# Mutational analysis of a minibinder against a YphP/YqiW oxidoreductase

Target sequence: MVMSFDSYMRDMVQPMREDLTRIGVKELLTPEQAAETLENSEGTLLLVINSVCGCAAGQCRPGVAKALQNEVKPDHLYTVFAGQEKEATAKAREYLAPYPPSSPSIALFKDGQLVHFIQRHQIEDRSADMIAGDLTDAFEKYCK

Starting binder sequence: DSPLYEAMRELFRMAMREILREEGKLTEEALRRQLREFKEYYKKLYGEEVVRALEEGEEEARNL

A model of the two together, with the target as the first chain:
């Protein structure tokens, strides 16, 4: 069986998506979905900016997975994939102003307001366990 | 080269372009970190041949 380049690219990216979808994080694939989800959201909402970058694979996604085992966690779990769904990502980033683009990154919103944000430089220098601890602390603070 | 090899090179280059776009530069430390992390993650999925593709992707990224 001969696979095309596009098929290989899809197959290599799919596990990165599944790292999040298998733990209940829903993908926002269009700018309309991102806007509908993030505009005037209520309760607590986690947004993961997914990425093909190595620290997303080694630290961001595993850290999120561990943090979501906590009893206290956000009401809504979403992700956009930087570089894959470019328009959805750009729309989602409008809700992260004034922060510059950062991939991967992790945002927590409470009642439509950004209350915690972990940028790539904060992910690169920490382990998945440290990322999970950072997130769990934020969950305990904002999601009760 | 095989389509898998070419796709892995492109995936690595995409990651490097993302960093370059966001930070305005690619440092030697960033390149080494990304290469290490890619090898750890993708070798388990696609086997040892991706190491060569990733090393070529690193070389190409130095010319971005």
């Amino acid at each position: 069986m001969v696979m095309s380049f596009d098929s290989y690219m899809r197959d290599m990216v799919q596990p990165m998506r599944e790292d999040l979808t298998r733990i209940g994080v829903k993908e926002l694939l269009t700018p309309e979905q991102a806007a509908e989800t993030l505009e005037n959201s209520e309760g607590t909402l986690l947004l993961v900016i997914n990425s093909v970058c190595g620290c997303a694979a080694g630290q961001c996604r595993p850290g999120v997975a561990k943090a979501l085992q906590n009893e206290v966690k956000p009401d809504h779990l979403y992700t956009v994939f930087a570089g894959q769904e470019k328009e959805a990502t750009a729309k989602a980033r409008e809700y992260l102003a004034p922060y510059p683009p950062s991939s991967p990154s992790i945002a927590l919103f409470k009642d439509g307001q950004l209350v915690h944000f972990i940028q790539r430089h904060q992910i690169e220098d920490r382990s998945a366990d440290m990322i999970a601890g950072d997130l769990t602390d934020a969950f305990e603070k904002y999601c009760k | 080269d095989s389509p898998l090899y070419e796709a892995m090179r492109e995936l690595f280059r995409m990651a490097m372009r993302e960093i370059l776009r966001e930070e305005g530069k690619l440092t030697e430390e960033a390149l080494r970190r990304q290469l290490r992390e890619f090898k750890e993650y993708y070798k388990k999925l696609y086997g040892e041949e991706v190491v060569r593709a990733l090393e070529e992707g690193e070389e190409e990224a130095r010319n971005l």

The target is a bacterial bacillithiol system oxidoreductase of the YphP/YqiW family. The site comprises a hydrophobic helical face (F5, Y8, M9, M12, M16), a segment running from V52 to Q59, and a polar region around R93, S103, R120, E124 and D125. The 64-residue binder lays two helices across these surfaces.

All structures are computed, as is each judgment of whether a mutation strengthens, weakens or preserves binding; nothing is measured. Each step is compared with the baseline, the best design up to that point.

## Step 1: P3L

The predicted verdict on P3L is an equivalent binder. In helix 1 of the binder, proline and leucine both rest against target Y8. Binder D1 gains a hydrogen bond to that tyrosine and binder Y41 reaches target M16, without net benefit. The starting design remains the baseline.

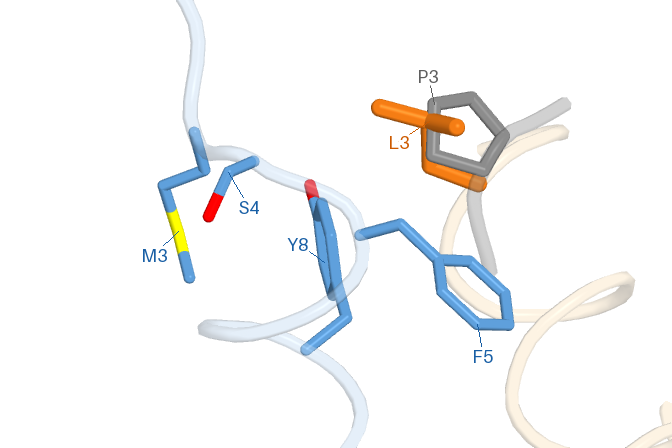
P3L beside target M3, S4, F5 and Y8, with the old side chain in gray, the new one in orange and target residues in blue. These views use one predicted model apiece and draw its polar contacts as dashes; only those that persist from model to model count as bonds in the text.

## Step 2: A15L

For predicted binding, A15L is strongly detrimental. The helix 1 alanine sits against target V52 and C53, whereas the leucine variant cannot be placed reliably on the target. The space probably accommodates a methyl group but not a larger, branched side chain, and alanine stays.

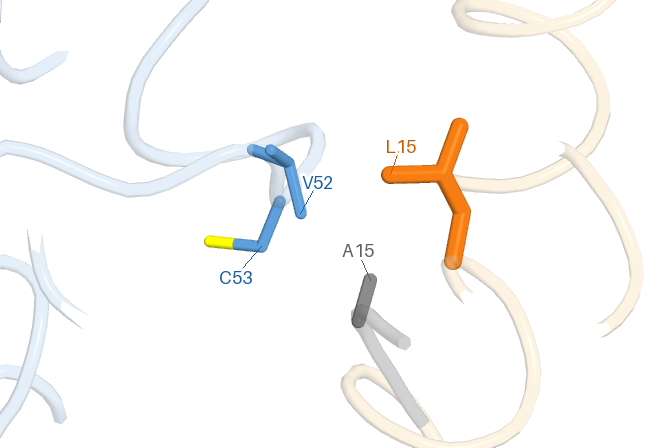
A15L next to target V52 and C53.

## Step 3: E10L

Against the baseline, E10L is predicted to bind far worse. Binder E10, in helix 1, lies against target F5, and the variant has no dependable binding mode. Leucine might seem a natural partner for an aromatic ring, so this contact does not explain the loss. The mutation is dropped.

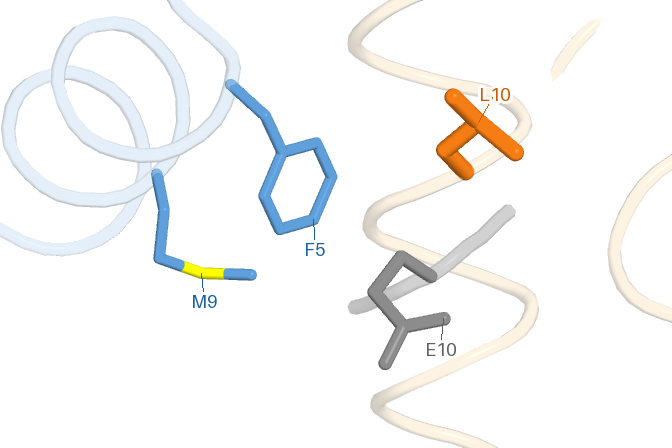
E10L with target F5 and M9.

## Step 4: M8G/E37L

M8G/E37L yields a binder of equivalent computed strength. In helix 1, glycine gives up most of the methionine's contact with target M12. In helix 2, leucine still covers target G54 and C55 but cannot make the glutamate's hydrogen bond to the C55 backbone.

Binder Y41 and Y42 gain hydrogen bonds to the target backbone, while binder R33 loses its salt bridge to target D125. These changes may offset one another, and neither mutation is kept.

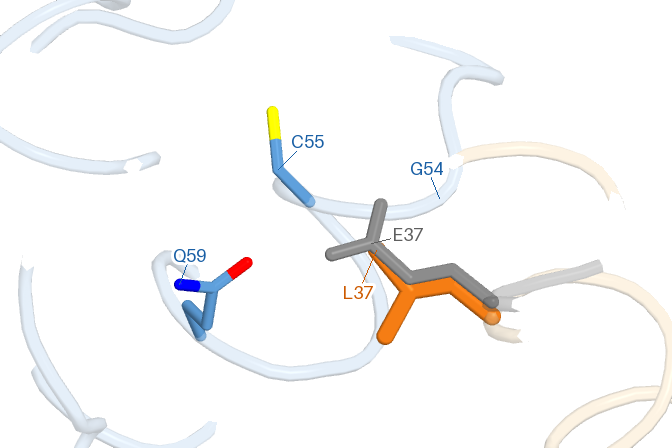
E37L with target G54, C55 and Q59.

## Step 5: E6R/E22F

As far as modelled binding goes, E6R/E22F is highly detrimental. Both positions are in helix 1. Binder E6 contacts target F5, while binder E22 forms salt bridges with target R93 and R120, fits against the P101–S103 loop and hydrogen bonds to S103.

The variant gives no trustworthy complex and is discarded. Phenylalanine can supply none of these polar interactions, a plausible cause, although this step does not separate the two mutations.

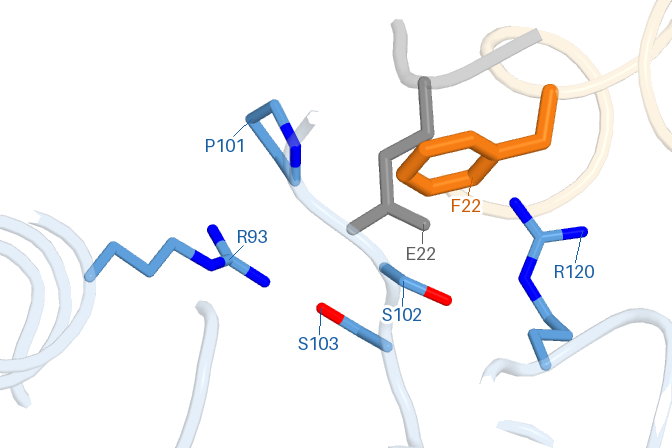
E22F overlaid on the baseline pose, with target R93, P101, S102, S103 and R120.

## Step 6: Q34T

The computed binding of Q34T is worse than the baseline's. From helix 2, glutamine hydrogen bonds to the backbone of target G54; threonine, probably too short to reach, makes no persistent contact. The salt bridges from binder E22 to target R120 and from binder R33 to target D125 also disappear. Glutamine is retained.

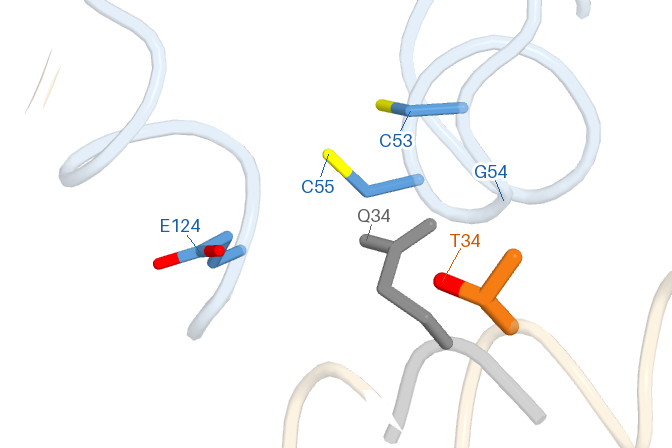
Q34T near target C53, G54, C55 and E124.

## Step 7: E22H

The prediction for E22H is a severely impaired binder. Its position on the target becomes uncertain, and here the change at binder position 22 acts alone. A mostly neutral histidine is presumably a poor substitute for a carboxylate that pairs with target R93 and R120 and hydrogen bonds to S103. Glutamate stays.

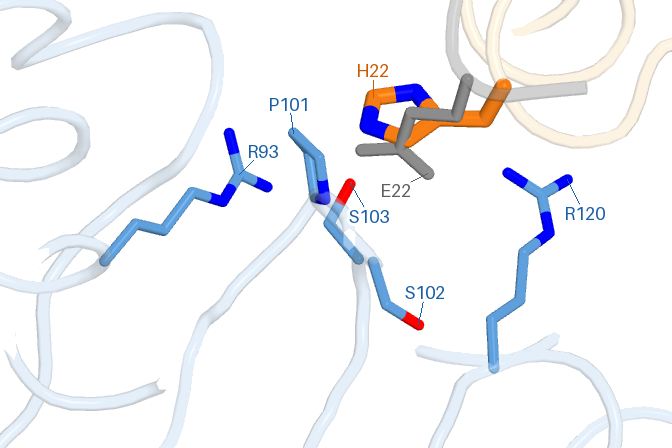
E22H among target R93, P101, S102, S103 and R120.

## Step 8: A7G

For expected binding, A7G is strongly beneficial. The helix 1 alanine presses against target F5, Y8, M9 and M12, whereas glycine only grazes them. Binder M14 gains contact with target V52 as binder A15 loses it. Binder L4 also loses its packing against target Y8, and binder E18 its hydrogen bond to target S51.

Glycine usually destabilizes a helix, and the contacts alone do not account for so large a gain. Removing the methyl group may let the binder and target helices settle together more comfortably. A7G becomes the baseline.

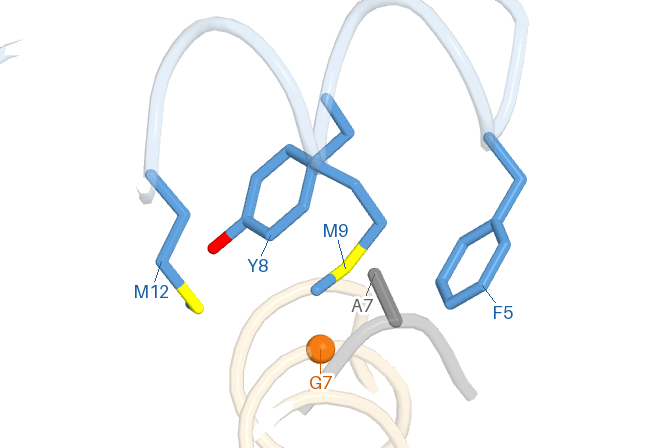
A7G facing target F5, Y8, M9 and M12.

## Step 9: A30E/E37F

Compared with the new baseline, A30E/E37F is predicted to bind far worse. In helix 2, binder A30 has no lasting target contact, while binder E37 lies over target G54 and C55, hydrogen bonds to the C55 backbone and sits near the like-charged target E124. No reliable arrangement emerges for the variant, so neither mutation can be singled out from this step. The pair is dropped.

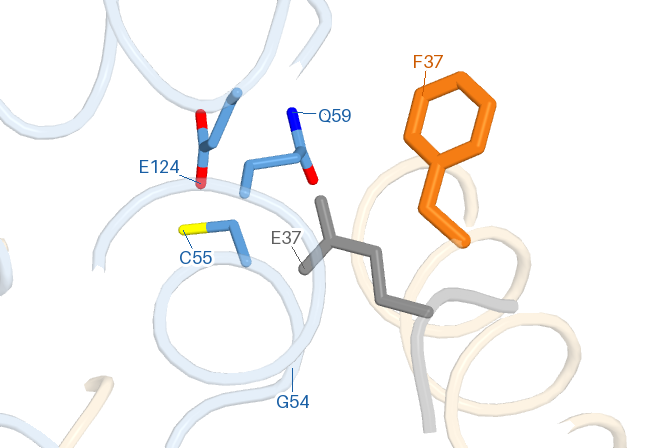
E37F overlaid on the baseline pose, with target G54, C55, Q59 and E124.

## Step 10: E37F

E37F alone gives a greatly impaired binder in the prediction. The ring keeps contact with target G54 and C55 and extends to Q59 and E124, but the backbone hydrogen bond is gone. Helix 1 contacts also change: binder A15 and I19 gain target V52 and C53, respectively, while binder E6 loses target F5 and binder M14 loses target V52.

In this background, added packing and relief of charge repulsion apparently fail to cover the losses. The baseline is unchanged.

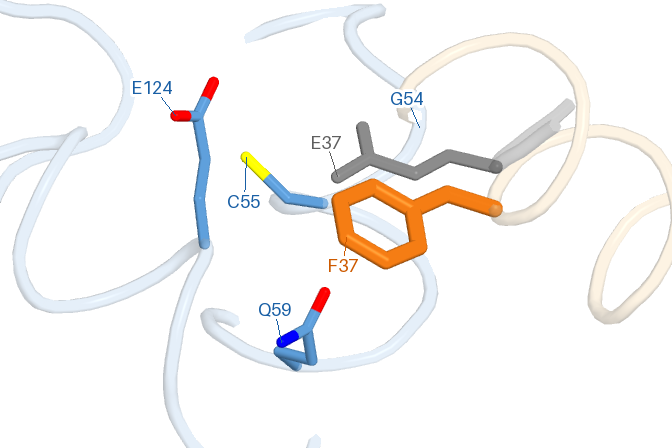
E37F against target G54, C55, Q59 and E124.

## Step 11: A30E

In terms of computed binding, A30E alone is strongly detrimental. Although the alanine makes no consistent target contact, the glutamate variant has no well-defined placement. An extra negative charge near target E124 could be repulsive, but no modelled contact establishes this. Alanine is retained.

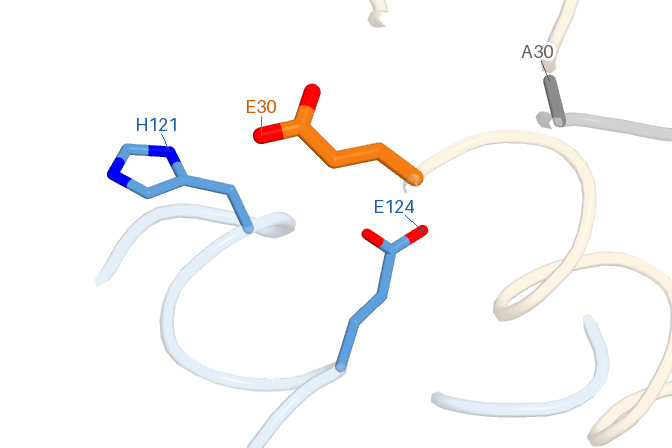
A30E overlaid on the baseline pose, with target H121 and E124.

## Step 12: E37K/Y41W

E37K/Y41W is judged about equal to the baseline in predicted binding. In helix 2, lysine removes the like-charge pairing with target E124 and keeps contact with G54, but loses C55. Tryptophan extends the tyrosine's contact with target A57 to G58.

Binder Q34 switches its hydrogen bond from target G54 to E124, and binder Y42 gains one to the target V52 backbone. The pair is tolerated but not carried forward.

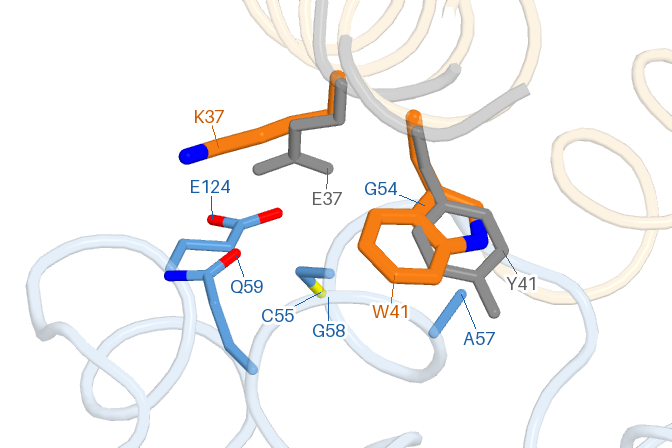
E37K/Y41W with target G54, C55, A57, G58, Q59 and E124.

## Step 13: E6R/L11E

The computed verdict on E6R/L11E is a severely impaired binder. Binder E6 touches target F5, and binder L11, also in helix 1, nestles among target M9, M12, M16 and V52. The variant cannot be positioned with confidence and is discarded. Burying a carboxylate in that hydrophobic patch is probably costly, although E6R may contribute.

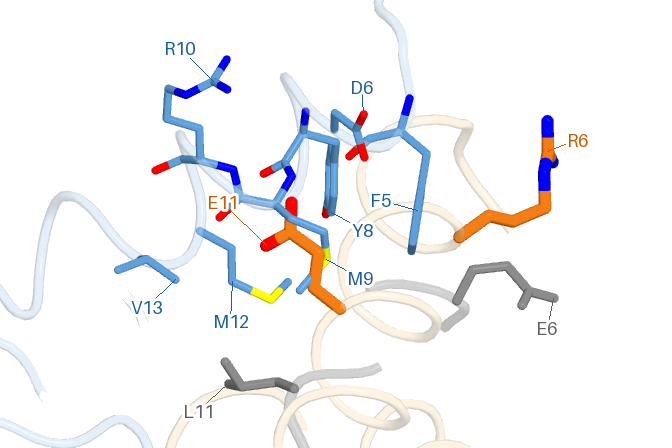
E6R/L11E overlaid on the baseline pose, with target residues including F5, Y8, M9, M12 and V13.

## Step 14: E18S

As far as predicted binding goes, E18S is highly detrimental. In the baseline, this helix 1 glutamate lies against target loop residues A82 and G83; with serine, the binding mode is unresolved. Serine may be too short to reach the loop, though that modest contact hardly explains the size of the effect. Glutamate stays.

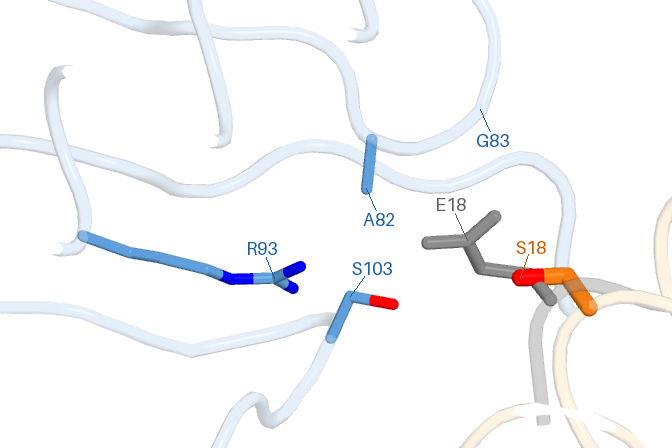
E18S overlaid on the baseline pose, with target A82, G83, R93 and S103.

## Step 15: G7W

Set against the baseline, G7W has far worse modelled binding. Glycine only brushes target F5, Y8, M9 and M12, and tryptophan leaves no credible docked structure. Together with the advantage of glycine over alanine, this suggests that the position needs clearance despite its hydrophobic surroundings. Glycine is kept.

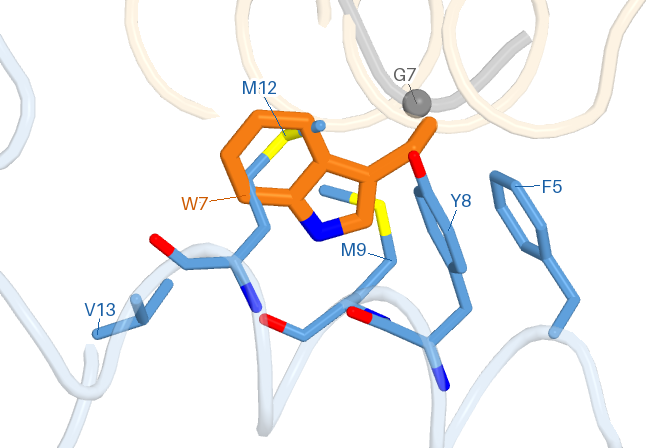
G7W overlaid on the baseline pose, with target F5, Y8, M9, M12 and V13.

## Step 16: P3L/E37F

The predicted verdict on P3L/E37F is an improved binder. Binder L3 contacts target Y8, as proline does. Binder F37 exchanges the glutamate's backbone hydrogen bond and unfavorable charge for packing across target G54, C55, Q59 and E124. Binder A15 regains target V52, and binder Q34 adds contact with target C53 and a hydrogen bond to E124.

P3L is neutral in the starting design and E37F alone is strongly detrimental, so the gain appears to depend on the combination. The helix 1 contacts lost in step 10 survive here, but how the distant leucine would help is unclear. Both mutations join A7G in the baseline.

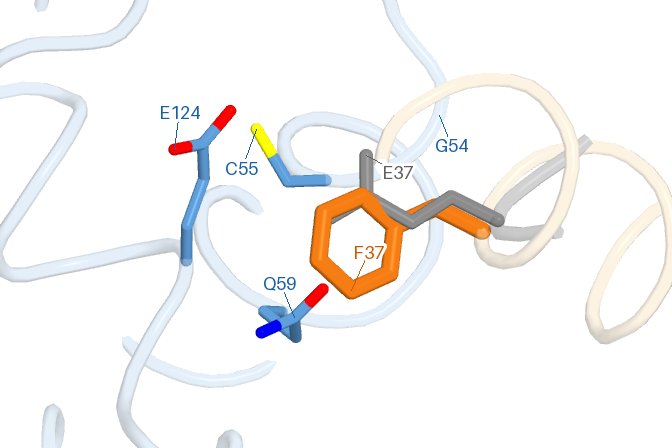
E37F alongside target G54, C55, Q59 and E124.

## Step 17: L11F

For computed binding, L11F is strongly detrimental. Phenylalanine keeps the leucine's contacts with target M9 and M12 but trades M16 and V52 for V13. The binder shifts, and its M14 and A15 also lose target V52. The ring probably fits this patch poorly, suggesting that shape matters as well as hydrophobicity. Leucine stays.

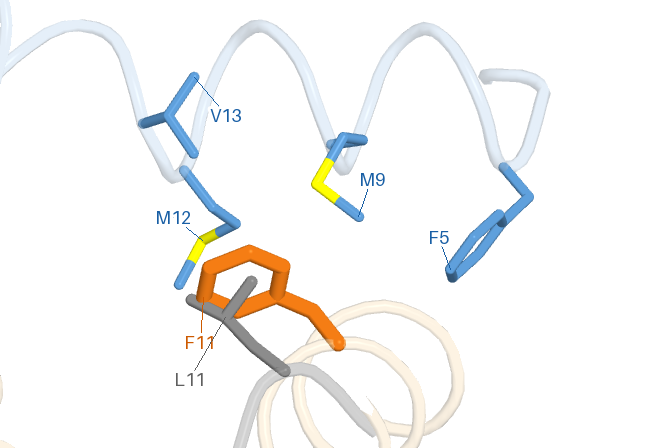
L11F with target F5, M9, M12 and V13, the earlier binder overlaid on the new pose.

## Step 18: E6L

Relative to the baseline, E6L is expected to bind about equally well. Leucine rests against target F5 just as glutamate does, and no other contacts change. The negative charge at this position seems dispensable, but the mutation is not adopted.

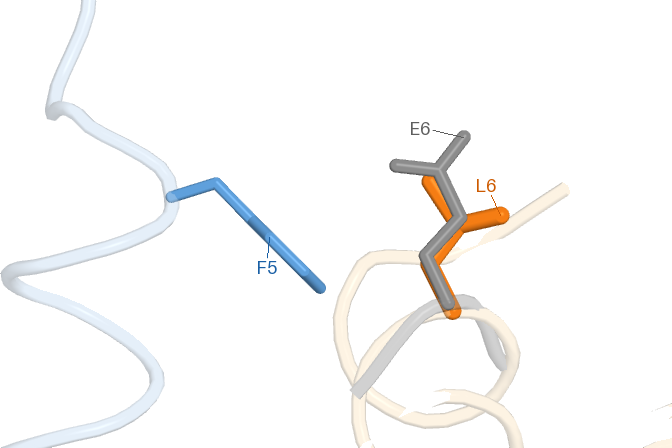
E6L beside target F5.

## Step 19: Q34L

The prediction for Q34L is an impaired binder. Glutamine contacts target C53 and hydrogen bonds to the G54 backbone and to E124, whereas leucine only skims target C53 and R120. Binder M8 loses target M12, and binder M14 and A15 lose target V52. Taken with Q34T, this suggests that both the reach and the amide of glutamine matter, and it is retained.

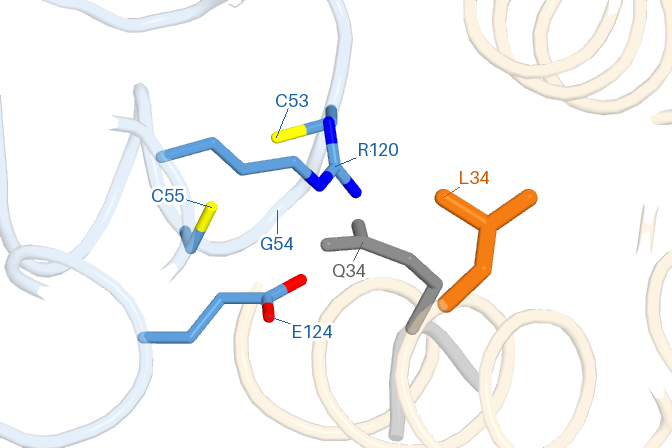
Q34L near target C53, G54, C55, R120 and E124.

## The resulting design

The best design overall is P3L/A7G/E37F. It is predicted to bind far better than the starting design, and its interface is modelled with confidence.

Final binder sequence: DSLLYEGMRELFRMAMREILREEGKLTEEALRRQLRFFKEYYKKLYGEEVVRALEEGEEEARNL

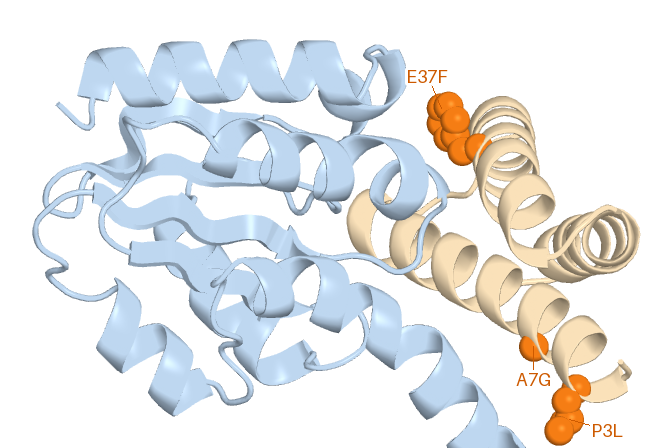
The whole final complex, with the target in pale blue, the binder in pale orange and the side chains that differ from the start as orange spheres.

## What the target wants from a binder

Along binder helix 1, the predictions favor a close fit: glycine at position 7 opposite the target's hydrophobic helix, leucine at 11 in the methionine-rich patch, and alanine at 15 against target V52 and C53. They favor glutamate at binder position 22, paired with target R93 and R120, and also at 10 and 18, for less evident reasons. Binder position 6 accepts either glutamate or leucine.

In helix 2, they favor glutamine at 34, reaching the backbone of target G54. Phenylalanine at binder position 37 is favored only together with leucine at 3, so the two are best treated as a pair.

The predictions argue against added bulk at binder positions 7, 11 and 15, against removing the polar groups of binder E22 and Q34, and against glutamate at binder position 30.